# Mutating a minibinder against a Pseudoalteromonas DUF1579 domain-containing protein

Target sequence: MSKGQFAGNSKITKILNGCVILEEYQAVSGYKGKSLNIFDKQQQHWHQSWTDNAGLLLQLNGNRYNDGMVLQGPGLDSEGKPVLHRITWQPKKNNTVHQHWQSSGNEGKSWETLFYGIYHKIQ

Starting binder: QSTTYDVYVYGENGEDGENGKDALLKMYMNMFKRMLMRYARSPDRSDESLMRIIRTFLSMLRSLLEQ

In silico complex, binder last:
């Protein structure tokens, strides 16, 4: 039995003269989300604004960690309680990228997984 | 210039943990809860918007059954 389940596809595009990385995710279920990713020169970190068709807005900040990226920001869980969100992007040797989205209800002392995705390049 | 990826969802523990269908179901349940909470807190709660939320959730469940 396979441990991974195909969920959809993600298109990643450099836009606005390469200043912004746009992600457009579309799942087979009809779920959709988009993010804008930019290095904020005034604050000297990366910023991601994630939006989706369930009405979620995440605003995350962070920087490179090794050859990947770690982004964090405040938000609410699915029940409306305050949490800290963390999204980690990690390239792997097999040419995949792992995205791990976690939340913490205790300011980072422990983390719950909300999404673990493995991205396989096709173009 | 763009790059397209296929995305597979996994559980926390890999081989010995929650499988991808279970992880997707959990994610869809959390989305459903969020949509219901937003609906319940809206000053303009309509039957149409509630039915859309329910249809969206049922579509997500249908996608899991078809795979």

All structures and binding outcomes here are computed from modelled interfaces, not measured.

## Round 1: Y10H+L24T

Binder Tyr10 rests on target Lys3, Gly4 and Ile118 and pairs backbones with Tyr116, while binder Leu24 touches target Gln5 and Ala7. Given Y10H+L24T, the binder is predicted to bind worse, so the start remains the running best. No reliable pose emerges. Both replacements are smaller and more polar, which may cost packing, but neither is isolated.

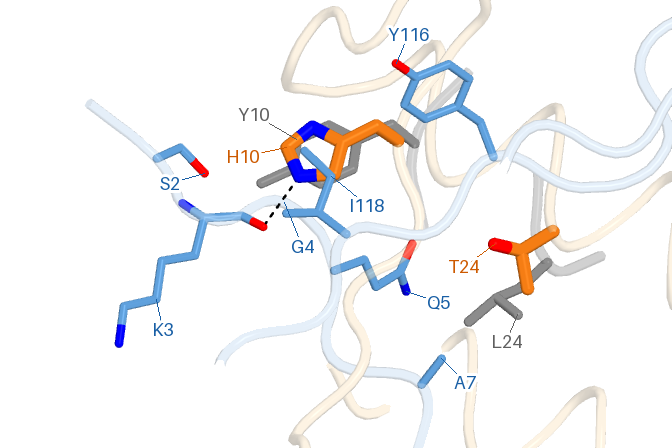
Y10H+L24T near target Lys3, Gln5, Ala7 and Ile118, with old side chains gray, new ones orange and target residues blue. The close-ups each come from a single predicted structure, whose polar contacts are dashed; a bond that most other predictions lack is treated as absent in the text.

## Round 2: D6A+E15K

Binder Asp6 touches target Phe6 and Ile122 and pairs backbones with His120; the binder's loop residue Glu15 makes a backbone hydrogen bond to target Lys3. Judged against the running best, D6A+E15K confers no predicted change and is dropped. Ala6 loses only Phe6, Lys15 has no stable partner, and binder Lys26 loses its salt bridge to target Glu112. A new hydrogen bond from binder Gly11 to target Ser2 may compensate.

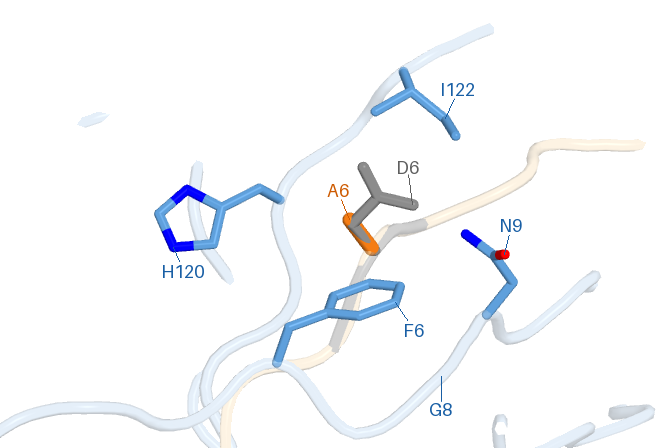
D6A beside target Phe6, His120 and Ile122.

## Round 3: V7Y+S63L

On the binder's strand, Val7 pairs with the backbone of target Ala7 and Gly8 and sits against Tyr25 and Tyr119. Ser63, in its second helix, meets target Val28 and Ser29. The substitutions sharply reduce predicted affinity and are discarded. The complex cannot be placed with confidence; tyrosine may be too bulky at position 7, though Leu63 could contribute.

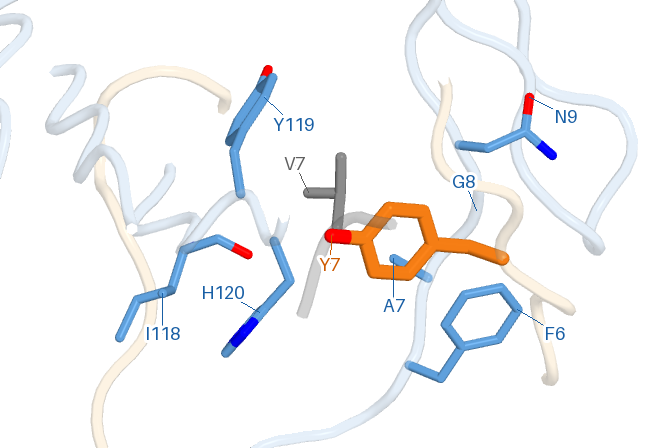
V7Y overlaid on the earlier pose, near target Ala7, Gly8 and Tyr119.

## Round 4: L24F

Leu24, in the binder's first helix, lies against target Gln5 and Ala7. If the binder undergoes L24F, its complex is expected to form less readily, so leucine stays. There is no dependable pose to inspect, but a rigid ring plausibly fits this spot poorly.

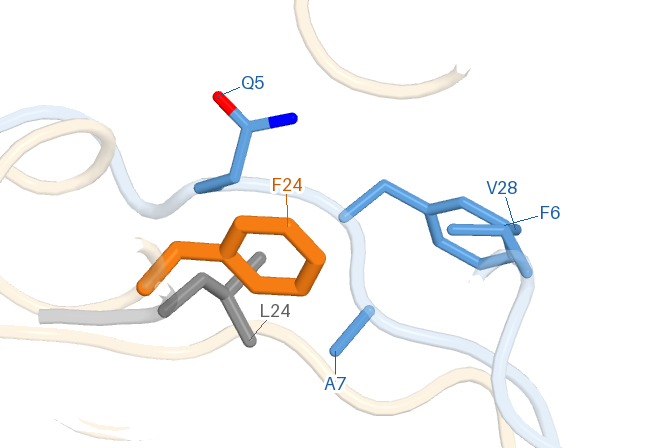
L24F next to target Gln5, Ala7 and Val28.

## Round 5: T3L

Binder Thr3 pairs backbones with target Ile12 and touches Lys121. What T3L does to predicted binding is leave it as is, and it is not kept. Leu3 retains the pairing and loses Lys121, suggesting that the main chain matters most at this strand position.

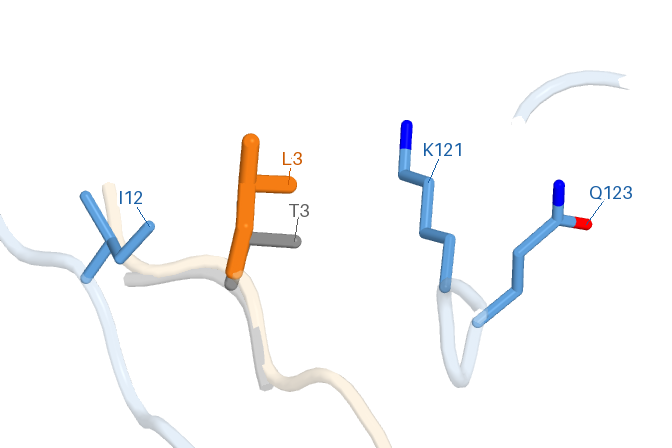
T3L near target Ile12 and Lys121.

## Round 6: Y5I+K21T

Binder Tyr5 pairs backbones with target Ser10 and nestles among Ile12, Tyr119, His120 and Lys121; binder Lys21 touches target Gln5. Given Y5I+K21T, the binder is expected to bind far worse, and both are dropped. No convincing pose results. Losing the ring's broad contact is a reasonable suspect, although K21T is not tested separately.

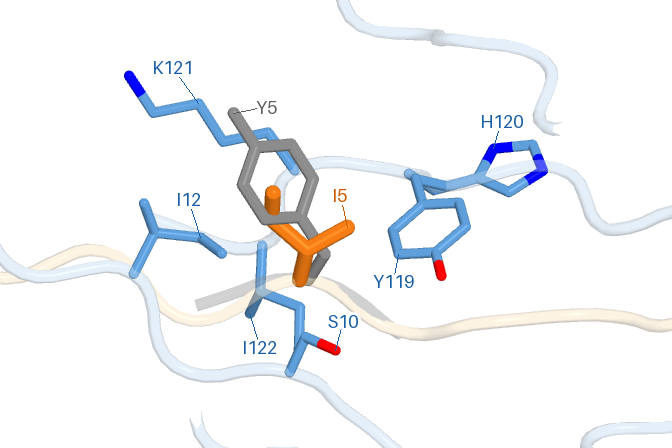
Y5I among target Ile12, Tyr119, His120 and Lys121.

## Round 7: L24M+S63A

Binder Leu24 contacts target Gln5 and Ala7, and binder Ser63 contacts target Val28 and Ser29. Against the running best, L24M+S63A confers no change in modelled binding and is set aside. Met24 keeps both partners, so a flexible hydrophobic chain seems acceptable where a ring is not. Ala63 keeps only Ser29, and binder Ser59 loses its hydrogen bond to that residue.

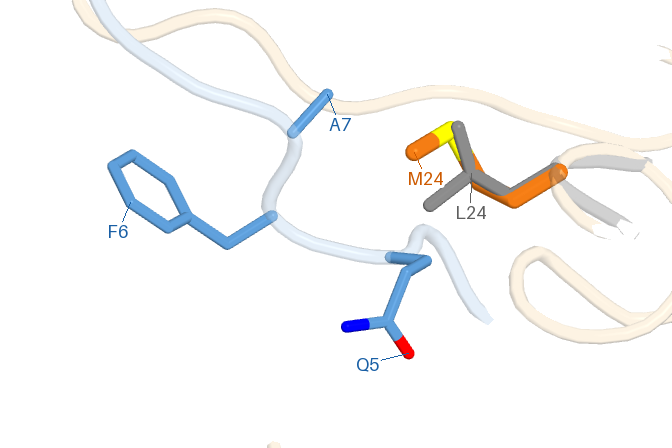
L24M against target Gln5 and Ala7.

## Round 8: M60V+S63I

In the binder's second helix, Met60 leans on target Ser29 and Tyr31, and Ser63 on target Val28 and Ser29. The pair is neutral for predicted affinity and is not carried forward. Val60 loses Tyr31, while Ile63 keeps both neighbours. Binder Met31 picks up target Ala54, and the salt bridge to target Glu112 again disappears without evident cost.

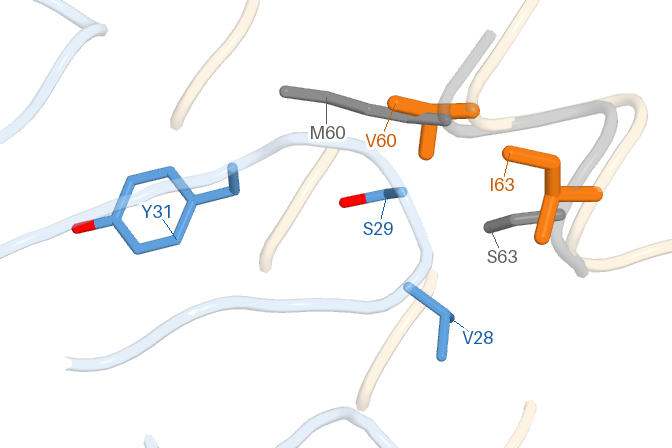
M60V+S63I facing target Val28, Ser29 and Tyr31.

## Round 9: M27H

Met27, in the binder's first helix, touches target Phe115. With M27H, the complex is predicted to form more readily, and this becomes the running best. His27 reaches target Trp101 as well as Phe115, probably because a flat ring suits this aromatic patch.

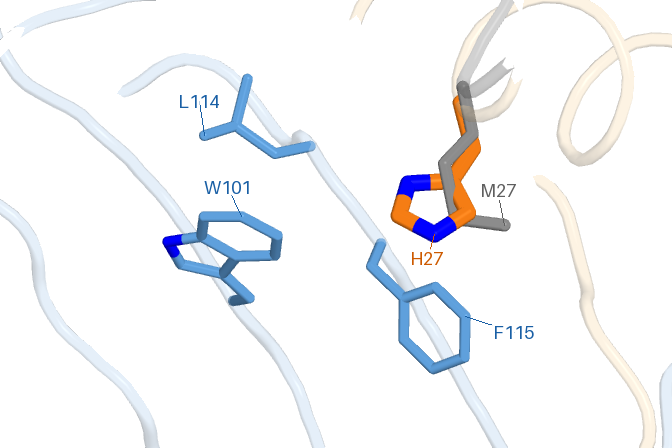
M27H beside target Trp101, Leu114 and Phe115.

## Round 10: Y10F+K26E

The binder's loop residue Tyr10 covers target Lys3, Gly4 and Ile118, and its Lys26 forms a salt bridge with target Glu112. What Y10F+K26E does to computed binding is weaken it, so neither stays. Phe10 preserves the old contacts and adds target Ser2, whereas Glu26 puts a negative charge near Glu112. Repulsion is the likelier cause, since merely losing the bridge is tolerated in earlier rounds, but the missing hydroxyl may matter too.

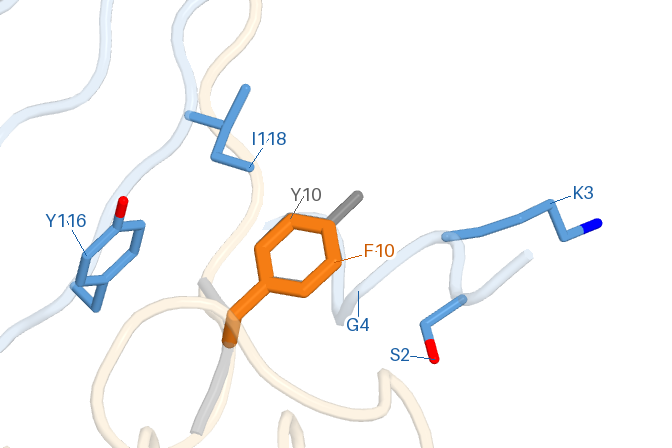
Y10F near target Ser2, Lys3, Gly4 and Ile118.

## Round 11: V7L+Y28F

Binder Val7 sits against target Tyr25 and Tyr119, while binder Tyr28 touches and hydrogen-bonds to target Ser29. Given V7L+Y28F, the binder is predicted to bind much worse, and the pair is rejected. No trustworthy pose remains. A larger residue may again crowd position 7, but phenylalanine also lacks Tyr28's hydroxyl, and the effects cannot be separated.

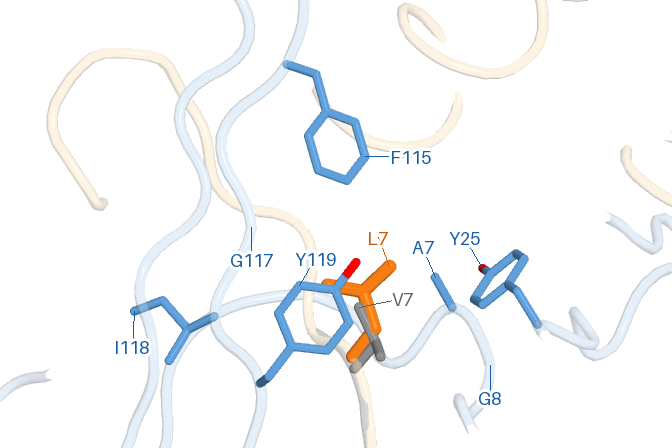
V7L among target Tyr25, Phe115 and Tyr119.

## Round 12: Y5Q+M60L

Binder Tyr5 spans target Ile12 and Tyr119 through Lys121; binder Met60 meets target Ser29 and Tyr31. Judged against the running best, Y5Q+M60L confers greatly diminished predicted binding and is dropped. The pose is uncertain. Because position 60 tolerates valine in round 8, suspicion falls mainly on trading the ring for a polar chain.

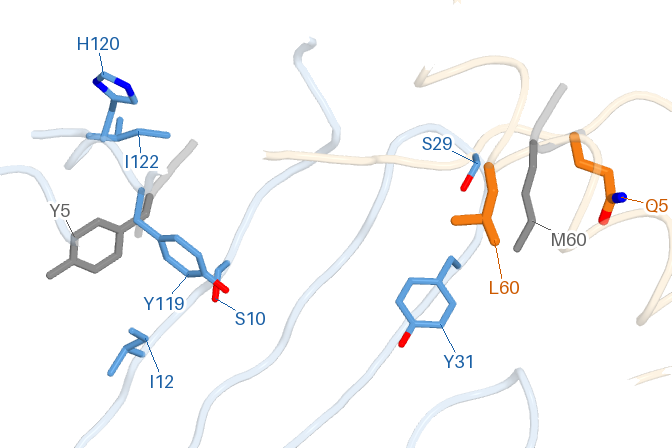
Y5Q+M60L overlaid on the earlier pose, with target Ile12, Ser29, Tyr31 and Tyr119.

## Round 13: A23M+M37Y

In the binder's first helix, Ala23 has no consistent partner and Met37 touches the target loop at Glu79 and Gly80. The substitutions enhance predicted affinity, and both join the running best. Met23 reaches target Thr113 and Phe115, while Tyr37 keeps its predecessor's neighbours. Binder Tyr10 and Lys26 gain hydrogen bonds to the backbones of target Gly4 and Thr113, respectively. Filling empty space at position 23 plausibly helps, though either mutation could contribute.

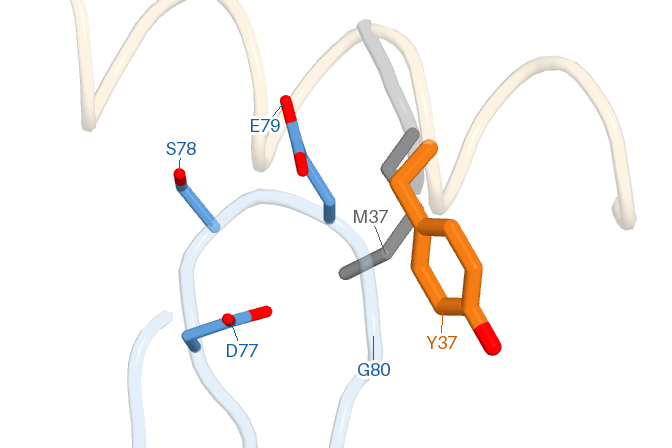
M37Y alongside target Ser78, Glu79 and Gly80.

## Round 14: M23Q

Binder Met23 lies on target Thr113 and Phe115. After M23Q, the complex is expected to form less readily, so methionine stays. Gln23 only grazes target Thr113 through Phe115, and binder Tyr10 loses its hydrogen bond to target Gly4. The two side chains are similar in length, so this single change suggests that hydrophobic character matters here.

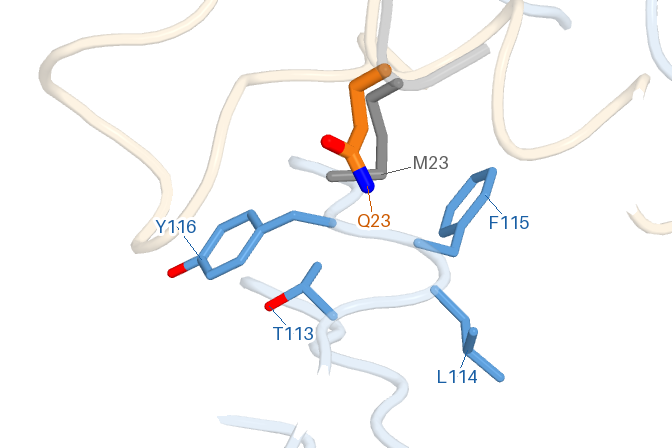
M23Q near target Thr113, Leu114 and Phe115.

## Round 15: D22K+T56L

Neither Asp22 in the binder's first helix nor Thr56 in its second makes lasting contact with the target. What D22K+T56L does to predicted binding is strengthen it, and both are carried forward. Lys22 still has no stable partner, and Leu56 just brushes target Ser29, Gly30, Tyr31 and Asn53. Binder His27 and Ser59 recover contacts with target Trp101 and Ser29, respectively, while salt bridges to target Glu79 and Asp52 vanish. These mixed shifts do not clearly explain the gain.

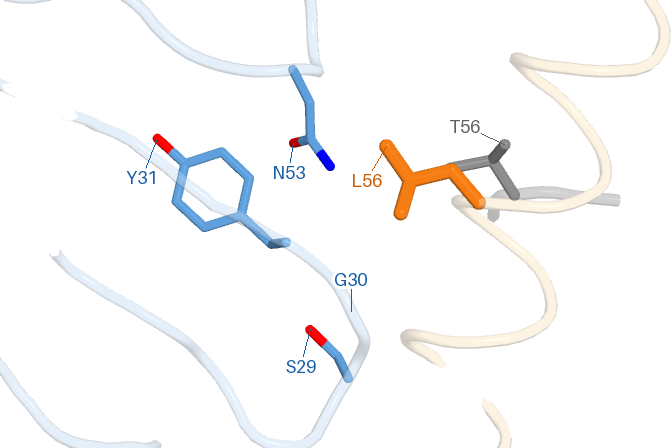
T56L near target Ser29, Gly30, Tyr31 and Asn53.

## Round 16: Y5F+R34S

Binder Tyr5 lies across target Ile12 and Tyr119 through Lys121, and binder Arg34 rests on target Leu56 and Ser78. Given Y5F+R34S, the binder is expected to bind no differently, so the running best stands. Phe5 keeps all of tyrosine's contacts, suggesting that the ring matters more than the hydroxyl. Ser34 only skims target Asp77 and Ser78, with no net penalty for the pair.

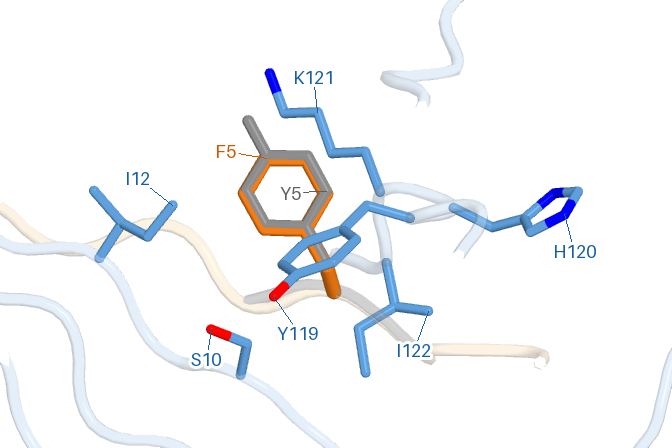
Y5F among target Ile12, Tyr119, His120 and Lys121.

## Round 17: Y5R+Y8A

Binder Tyr5 occupies that same patch, while binder Tyr8 contacts target Lys3 through Phe6 and His120 and pairs backbones with Ile118. Against the running best, Y5R+Y8A confers far weaker modelled binding and is discarded. No credible pose is found. Removing both rings probably strips much of the strand's packing, though their shares are unknown.

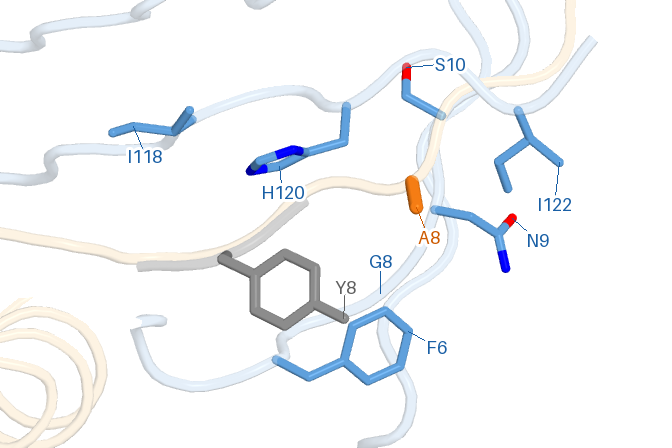
Y8A overlaid on the earlier pose, near target Phe6, Ile118 and His120.

## Round 18: H27F+R38Q

Binder His27 touches target Trp101 and Phe115, and binder Arg38 hydrogen-bonds to the backbone of target Gly55. The substitutions are neutral for predicted affinity and are not adopted. Phe27 keeps both aromatic partners and adds target Tyr31, whereas Gln38 loses the hydrogen bond and scarcely reaches target Ala54 and Gly55. Either ring may serve at position 27, or a gain and a loss may cancel.

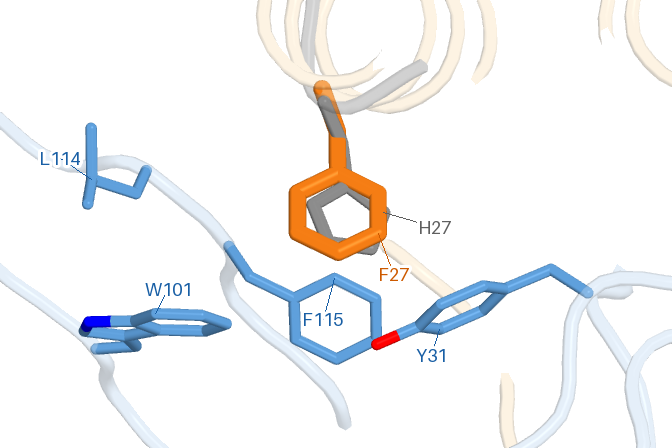
H27F beside target Tyr31, Trp101 and Phe115.

## The final design: D22K+A23M+M27H+M37Y+T56L

The overall best comes from round 15 and is predicted to bind far better than the start.

Final binder: QSTTYDVYVYGENGEDGENGKKMLLKHYMNMFKRMLYRYARSPDRSDESLMRIIRLFLSMLRSLLEQ

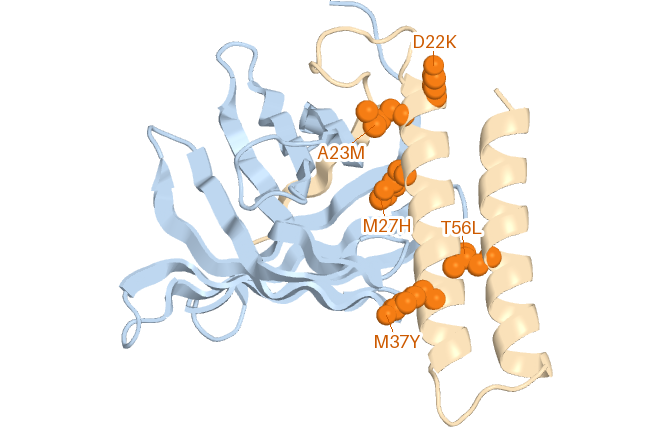
The final complex, with the target pale blue, the binder pale orange and the mutated side chains as orange spheres.

## What this target wants

The predictions favor a binder strand that pairs backbones with both terminal segments of the target. Along it and the following loop, they favor tyrosine or phenylalanine at position 5, compact valine at 7, and the tyrosines at 8 and 10, although all this evidence comes from paired mutations.

On the binder's first helix, they favor hydrophobic methionine at 23, leucine or methionine at 24, and a ring at 27 facing target Trp101 and Phe115. Lys22, Tyr37 and Leu56 belong to the best predicted binder, but none is tested alone. Binder positions 3, 6, 15, 34, 38, 60 and 63 tolerate at least some change.

The predictions argue against non-aromatic residues at binder position 5, extra bulk at 7, polar glutamine at 23, phenylalanine at 24, and a negative charge at 26 beside target Glu112.